# Designing a minibinder for Serine/arginine-rich splicing factor 11-like from Cyprininae

Target sequence: MTSSTNVIQVTNVSPSSTAEQMRTLFGFIGTIDELRLFPPDDSPLPVTSRVCFVKFHEPESVGVSQHLTNTVFVDRALIVVPFAEDRPTCFPAVNCYPLSCVSI

Starting binder: GKKEKKYFKQLKKLFKRLERALKKLMKKGNVEQMLIIIQVFKQLIKKYKKYKKYKKFVKKEEKKLKKYIREFKKMEKIQELKKKKKNNQ

In silico complex, binder last:
């Protein structure tokens, strides 16, 4: 029973974190196929935290990256969990937030 | 158990990947991104050093990191001195 996903969900991300900073950090762990940060860097609204989704080329990077849970990046500890895509076409788009994806 | 062995194997892979990235950044002279890796390295060592199971492995990684920190500080100083020399001319 291996992970069937190449995607991680990173929560508790600092509102001052940028997509480029997240790409740099997780790029050290694995090859990134796609990365999305919500809300975007240029959001005009006050935010208390951000959520980042990273799709790795190799699925083993999902497990490796989970060790970054509870490491402080910028100003708070990250939470890193696997993200199971509910639909094949739904890598988190601007309007597609992961609501109740199973993560054990 | 099997999950614990897999977890430790993944942790070893993480440290290996971070060290590889750090070596590449040293060759490029990218002091800024080296700092990012060093800070993650430090936190992982602190996180896992307190577990008896990982202590020997983590102490080895800590020794490696101390060497990289010394090299980082040398590179940082060289970069700063180059800046001062340029400004004085």
């Amino acid at each position: 029973m291996t992970s069937s996903t190449n995607v991680i969900q990173v929560t508790n991300v600092s509102p001052s974190s940028t997509a480029e900073q997240m790409r740099t950090l997780f790029g050290f762990i694995g090859t990134i196929d796609e990365l999305r940060l919500f809300p975007p860097d240029d959001s005009p609204l006050p935010v208390t935290s951000r959520v980042c989704f990273v799709k790795f080329h190799e699925p083993e990077s999902v497990g490796v990256s989970q060790h970054l849970t509870n490491t402080v990046f910028v100003d708070r500890a990250l939470i890193v969990v696997p993200f199971a895509e509910d639909r094949p076409t739904c890598f988190p788009a601007v309007n597609c937030y992961p609501l109740s994806c199973v993560s054990i | 158990g099997k999950k614990e062995k897999k977890y430790f194997k993944q942790l070893k892979k993480l440290f290996k990947r971070l060290e590889r990235a750090l070596k590449k950044l040293m060759k490029k002279g990218n002091v800024e991104q080296m700092l990012i890796i060093i800070q993650v390295f430090k936190q992982l060592i602190k996180k896992y050093k307190k577990y008896k199971k990982y202590k020997k492995f983590v102490k080895k990684e800590e020794k490696k990191l101390k060497k990289y920190i010394r090299e980082f500080k040398k590179m940082e100083k060289i970069q700063e001195l180059k800046k001062k020399k340029k400004n004085n001319q």

All structures and binding outcomes here are computed, not measured.

## Arg17Trp/Ala21Met/Tyr48Trp

Binder Arg17 forms a salt bridge with target Glu60 and hydrogen-bonds to Ser61 and the Ile29 backbone. Binder Ala21 lies against target Phe28, and Tyr48 hydrogen-bonds to target His67. How do these bulky replacements fare?

Result: The mutant is predicted to weaken binding greatly and has no reliable pose. Tryptophan cannot reproduce arginine's charged network, which may contribute.

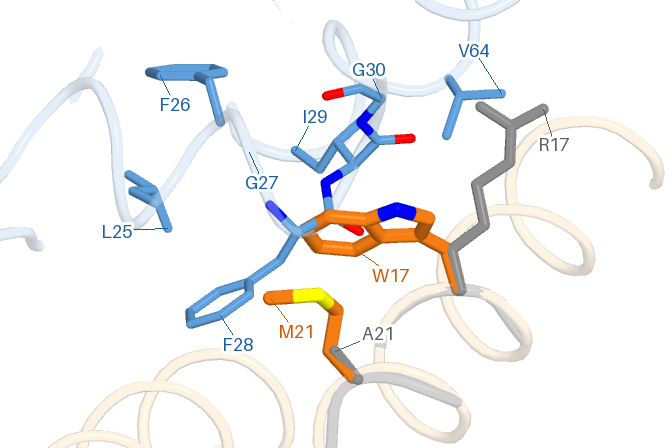
Arg17Trp/Ala21Met overlaid on the earlier pose near target Phe28, Ile29 and Val64, with old side chains gray, new ones orange and target residues blue. Throughout, dashed lines are the polar contacts of just the one model drawn; some don't hold up in repeat predictions, and the text doesn't count them.

## Tyr7Met/Leu44Phe/Lys47Gln

Binder Tyr7 rests on target His67, Leu44 grazes target His67 and Thr71, and Lys47 hydrogen-bonds to the target backbone at His67 and Thr69. What follows from replacing them?

Result: Predicted binding weakens sharply. Without a dependable pose, the cause stays open.

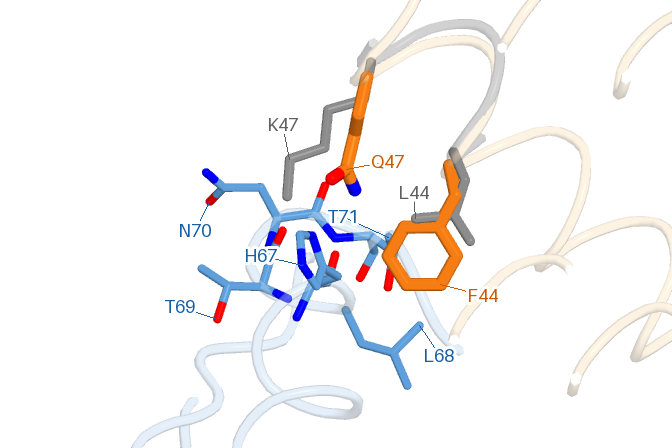
Lys47Gln/Leu44Phe overlaid on the earlier pose near target His67, Thr69 and Thr71.

## Lys13Arg/Ile37Val/Leu44Thr/Lys47Asn

Binder Lys13 pairs with target Glu60 and touches Val64, while Ile37 meets target Phe28. What if they change along with Leu44 and Lys47?

Result: This combination is predicted to weaken binding considerably. Arg13 and Val37 keep their partners, but Asn47 trades lysine's bonds for one to the target Asn70 backbone, perhaps for lack of reach.

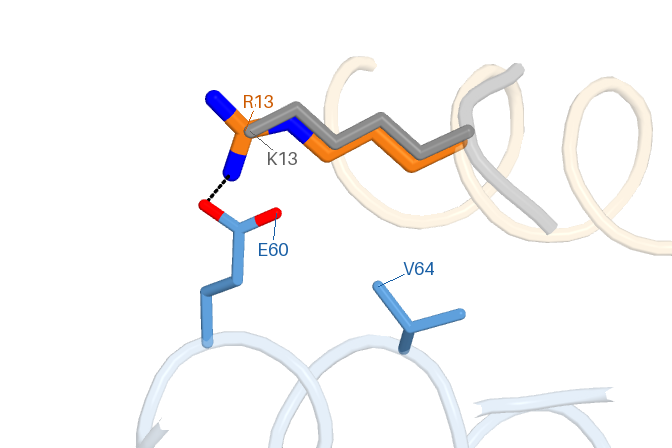
Lys13Arg beside target Glu60 and Val64.

## Gln33Lys/Val40Ile/Glu61Gln

In the binder's second helix, Gln33 touches target Thr24 and Val40 only brushes target Leu25 and Leu68. Binder Glu61 has no stable contact. What do these replacements do?

Result: The mutant is predicted to strengthen binding and becomes the current lead. Lys33 still touches target Thr24, and Ile40 now sits against target Leu25. Its extra carbon plausibly fills a hydrophobic gap, though no replacement is tested alone.

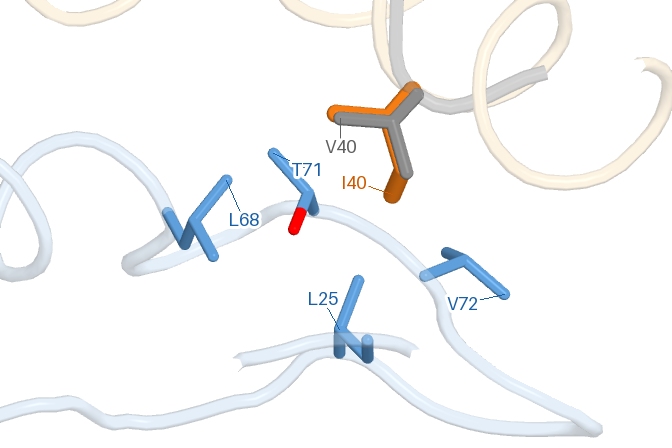
Val40Ile among target Leu25, Leu68, Thr71 and Val72.

## Lys13Arg/Leu14Met/Gln43Leu/Tyr48Ser

Binder Leu14 contacts target Ile29, Val64 and His67, while Gln43 touches target Thr71 and hydrogen-bonds to the Val72 backbone. How does replacing them, with Lys13 and Tyr48, play out?

Result: Binding is predicted to be far weaker than the current lead's, and the placement is uncertain. One possible cost is that leucine cannot make glutamine's hydrogen bond.

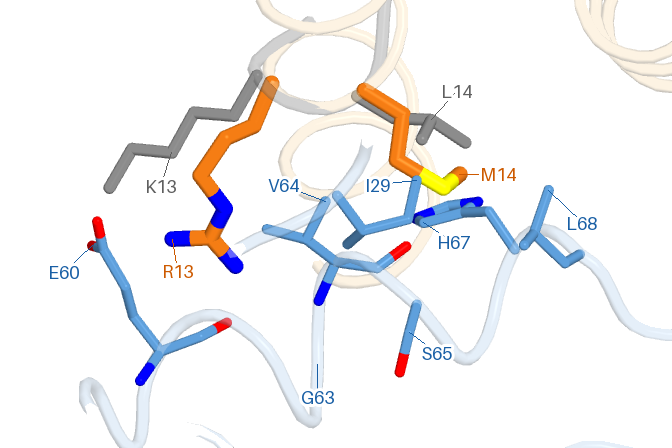
Leu14Met/Lys13Arg overlaid on the earlier pose near target Ile29, Glu60, Val64 and His67.

## Leu18Ile/Lys33Asn/Ile40Met/Leu44Met

Binder Leu18 skims target Phe28 and Ile29, and Leu44 is similarly peripheral. Lys33 and Ile40 meet target Thr24 and Leu25 respectively. What does this set do?

Result: It is predicted to weaken binding greatly. Met40 reaches target Leu25, Phe28 and Leu68, but binder Tyr7 and Leu11 lose backbone hydrogen bonds to target His67. The added packing may displace the first helix.

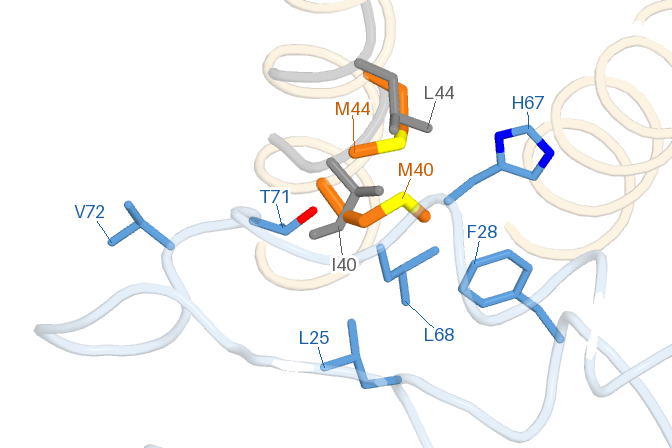
Ile40Met/Leu44Met near target Leu25, Phe28, Leu68 and Thr71.

## Gln10Ile/Leu11Ile/Leu18Thr/Lys33Arg

Binder Gln10 lies against target Gly63 and Val64, and Leu11 against target His67. What happens when they and Leu18 become beta-branched, and Lys33 becomes arginine?

Result: A large loss of binding is predicted. Arg33 hydrogen-bonds to target Thr24, but Ile11 hardly reaches His67. Branching near the backbone may suit this helix poorly.

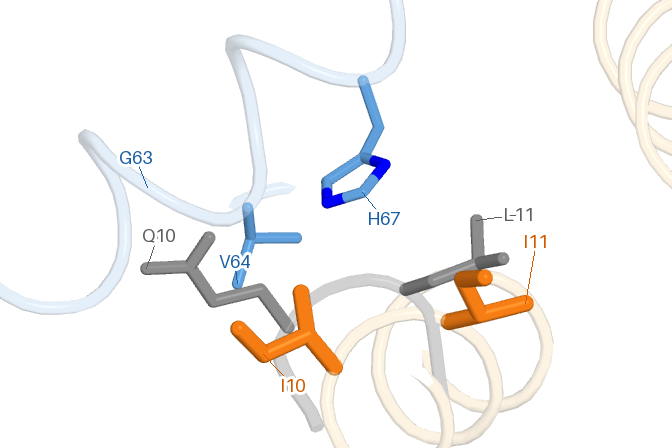
Gln10Ile/Leu11Ile beside target Gly63, Val64 and His67.

## Asn30Asp/Lys47Arg/Val58Met/Asn88His

Of these binder residues, only Lys47 steadily engages the target, at the His67 and Thr69 backbone. How does this mutant compare?

Result: It is predicted to strengthen binding and takes over as the current lead. Arg47 keeps those bonds and adds others to target Thr71 and the Asn70 backbone. Its broad guanidinium group can donate to several oxygens at once, making it the likeliest contributor.

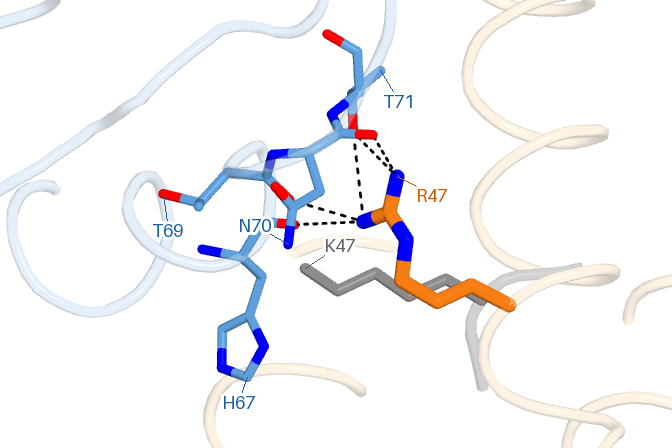
Lys47Arg beside target His67, Thr69, Asn70 and Thr71.

## Lys6Arg/Glu19Thr/Ile40Val/Arg47Lys

Binder Ile40 touches target Leu25 and Thr71, and Arg47 bonds along the target's His67 to Thr71 stretch. Lys6 and Glu19 lack lasting contacts. What is the effect of these replacements?

Result: Predicted binding falls steeply. Val40 loses close packing, and Lys47 loses target Asn70 and Thr71. This supports the value of Ile40 and Arg47 without separating them.

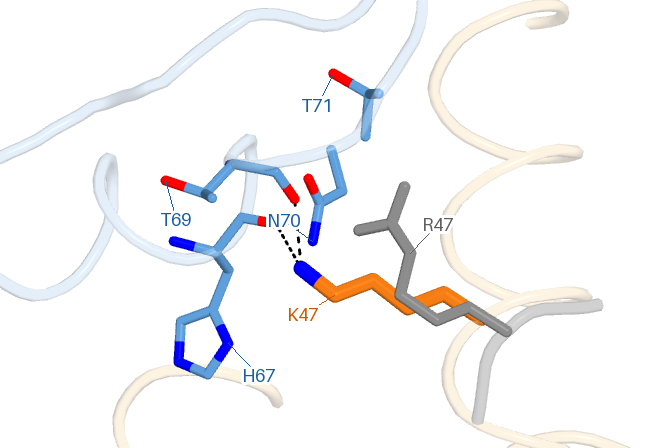
Arg47Lys beside target His67, Thr69, Asn70 and Thr71.

## Leu14Thr/Arg17Leu/Leu18Met

Binder Leu14 spans target Ile29, Val64 and His67, Arg17 pairs with target Glu60, and Leu18 grazes target Phe28. What if all are replaced?

Result: The mutant is predicted to weaken binding severely. Thr14 retains only target Val64, while Leu17 and Met18 settle on Phe28. That packing apparently cannot make up for the lost contacts, including arginine's polar bonds.

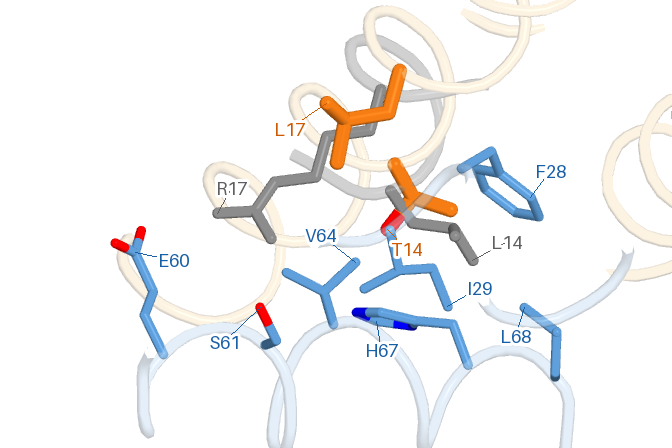
Arg17Leu/Leu14Thr near target Phe28, Ile29, Glu60 and Val64.

## Gln10Ala/Leu11Lys/Leu25Glu/Arg47Thr

Binder Gln10, Leu11 and Arg47 all contact target His67, and binder Leu25 rests on target Phe28. How do these replacements affect binding?

Result: They are predicted to weaken it greatly, leaving no trustworthy pose. Charges replace hydrophobic contacts, and threonine is probably too short for arginine's role.

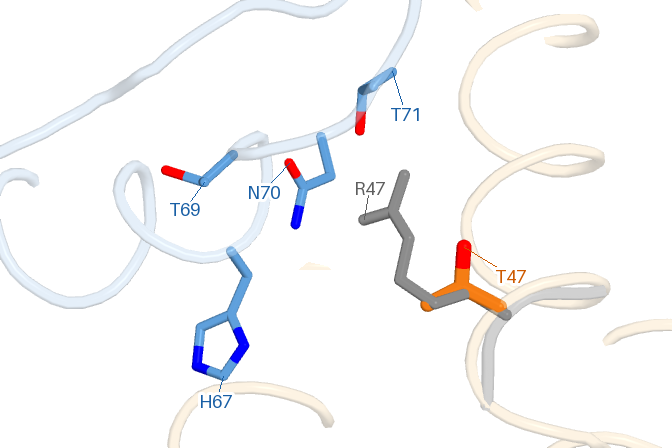
Arg47Thr overlaid on the earlier pose near target His67, Thr69, Asn70 and Thr71.

## Lys13Phe/Leu14Phe/Ile37Val

Binder Lys13 and Leu14 share target Val64, and Ile37 touches target Phe28. What comes of aromatic rings at the first two and valine at the third?

Result: Much weaker binding is predicted. Phe13 gives up the salt bridge to target Glu60, and Phe14 reaches target Leu68. Binder Tyr7 and Leu11 lose their backbone bonds to target His67, suggesting that bulk shifts the helix.

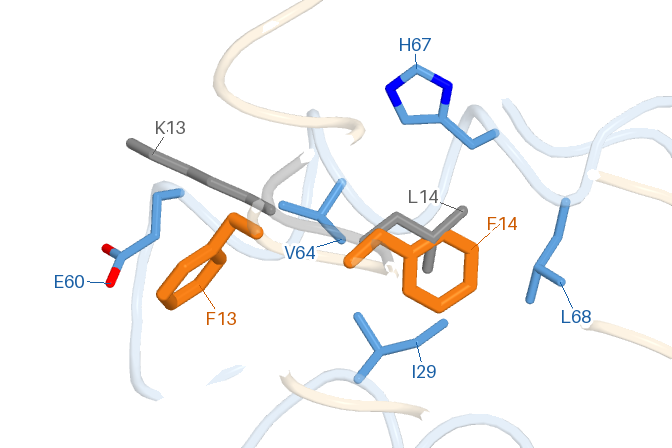
Leu14Phe/Lys13Phe near target Glu60, Val64, His67 and Leu68.

## Leu11Glu/Arg17Lys/Leu18Phe/Ala21Arg

Binder Leu11 meets target His67, Arg17 bonds to target Ile29, Glu60 and Ser61, and Leu18 and Ala21 face target Phe28. Where does this combination land?

Result: It is predicted to weaken binding substantially, despite new hydrogen bonds from Glu11 to target His67 and Arg21 to the target Gly27 backbone. Lys17 keeps target Ile29 but loses Glu60 and Ser61, so positive charge alone seems insufficient.

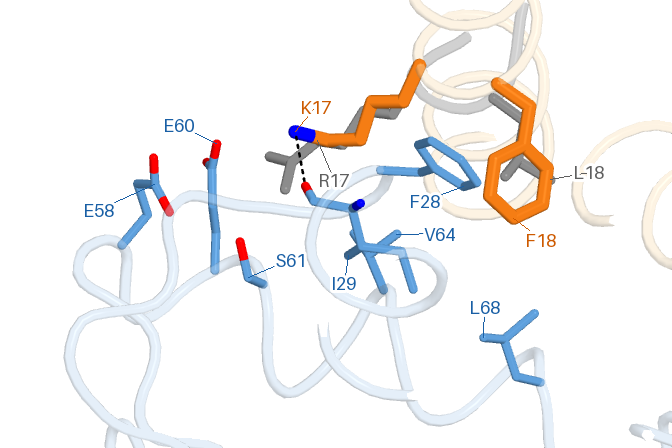
Arg17Lys/Leu18Phe near target Phe28, Ile29, Glu60 and Ser61.

## Gln10Glu/Lys13Ile/Leu35Ala/Lys55Arg

Binder Gln10 touches target Gly63 and His67, and Lys13 pairs with target Glu60. Leu35 and Lys55 have no regular partners. What does replacing them do?

Result: Predicted binding is essentially unchanged, and the current lead stays. Glu10 and Ile13 both touch target Val64. Lys13's salt bridge and Leu11's backbone bond disappear, so both look dispensable here.

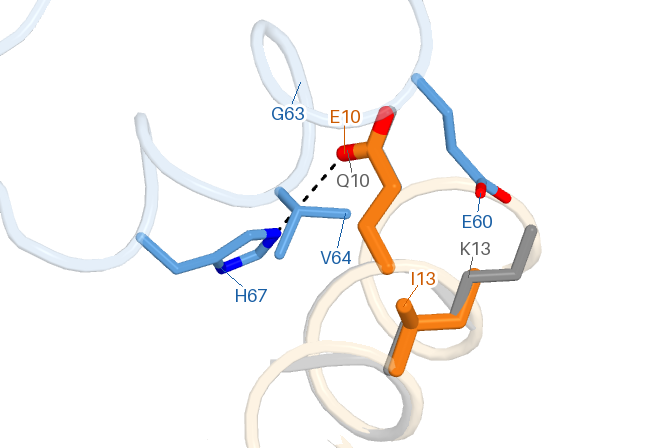
Gln10Glu/Lys13Ile near target Glu60, Gly63, Val64 and His67.

## Leu11Glu/Leu14Phe/Arg17Pro/Leu44Lys

Binder Leu11 and Leu14 lie against target His67, Leu44 grazes it, and Arg17 pairs with target Glu60. How does this mutant fare?

Result: It is predicted to weaken binding greatly. Phe14 packs widely and Lys44 bonds to the target His67 backbone, but Pro17 loses arginine's whole network and probably distorts the helix.

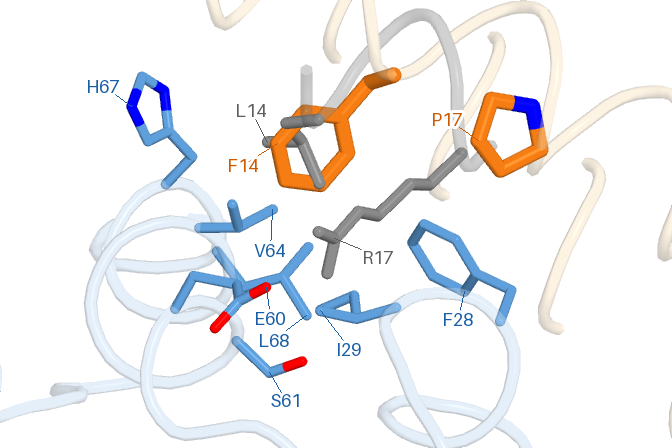
Leu14Phe/Arg17Pro near target Phe28, Ile29, Glu60 and His67.

## Tyr7Phe/Gln10Glu/Arg17Asp/Gln43Met

Binder Tyr7 and Gln10 contact target His67, Arg17 pairs with target Glu60, and Gln43 bonds to the target Val72 backbone. What happens with these replacements?

Result: Predicted binding drops markedly, and no convincing pose emerges. Glu10 is tolerated in an earlier mutant, so likelier causes include Asp17 repelling target Glu60 and Met43 lacking glutamine's hydrogen bond.

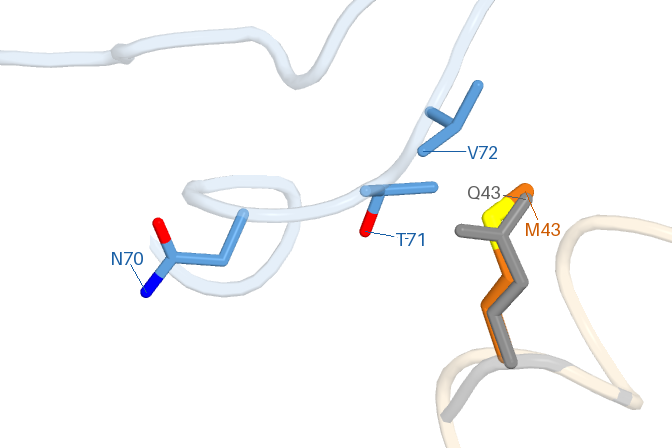
Gln43Met overlaid on the earlier pose near target Asn70, Thr71 and Val72.

## What this target wants from a binder

The best design carries Gln33Lys/Val40Ile/Glu61Gln and Asn30Asp/Lys47Arg/Val58Met/Asn88His. It is predicted to bind far more strongly than the starting binder, with a confidently modelled interface.

Final binder: GKKEKKYFKQLKKLFKRLERALKKLMKKGDVEKMLIIIQIFKQLIKRYKKYKKYKKFMKKQEKKLKKYIREFKKMEKIQELKKKKKNHQ

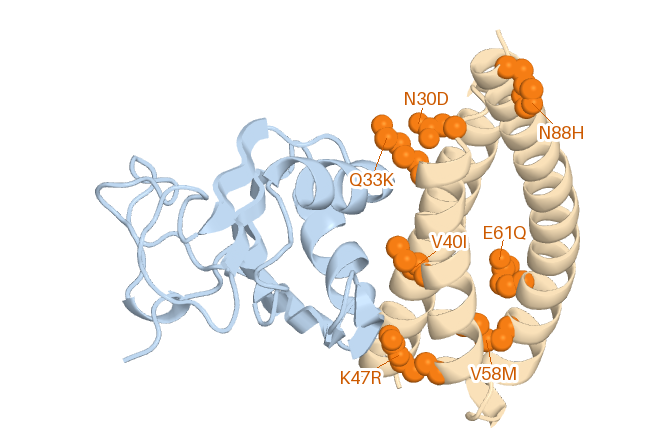
The final complex, with the target pale blue, the binder pale orange and side chains that differ from the start as orange spheres.

The predictions favor arginine at binder positions 17 and 47. Arg17 links target Ile29, Glu60 and Ser61, while Arg47 bonds to target His67, Thr69, Asn70 and Thr71. Nearby, binder Gln43 supplies a hydrogen bond to the target Val72 backbone.

They also favor well-fitting hydrophobic side chains on the binder: Ile40 against target Leu25; Tyr7, Leu11 and Leu14 around target His67; and Ala21, Leu25, Ile36 and Ile37 around target Phe28. Binder positions 10 and 13 tolerate some change.

Although every mutant combines several replacements, the predictions argue against replacing either arginine, putting charges in place of contacting leucines, or adding bulk at binder positions 14 and 18. Extra packing does not rescue any mutant that loses the backbone hydrogen bond from binder Tyr7 to target His67.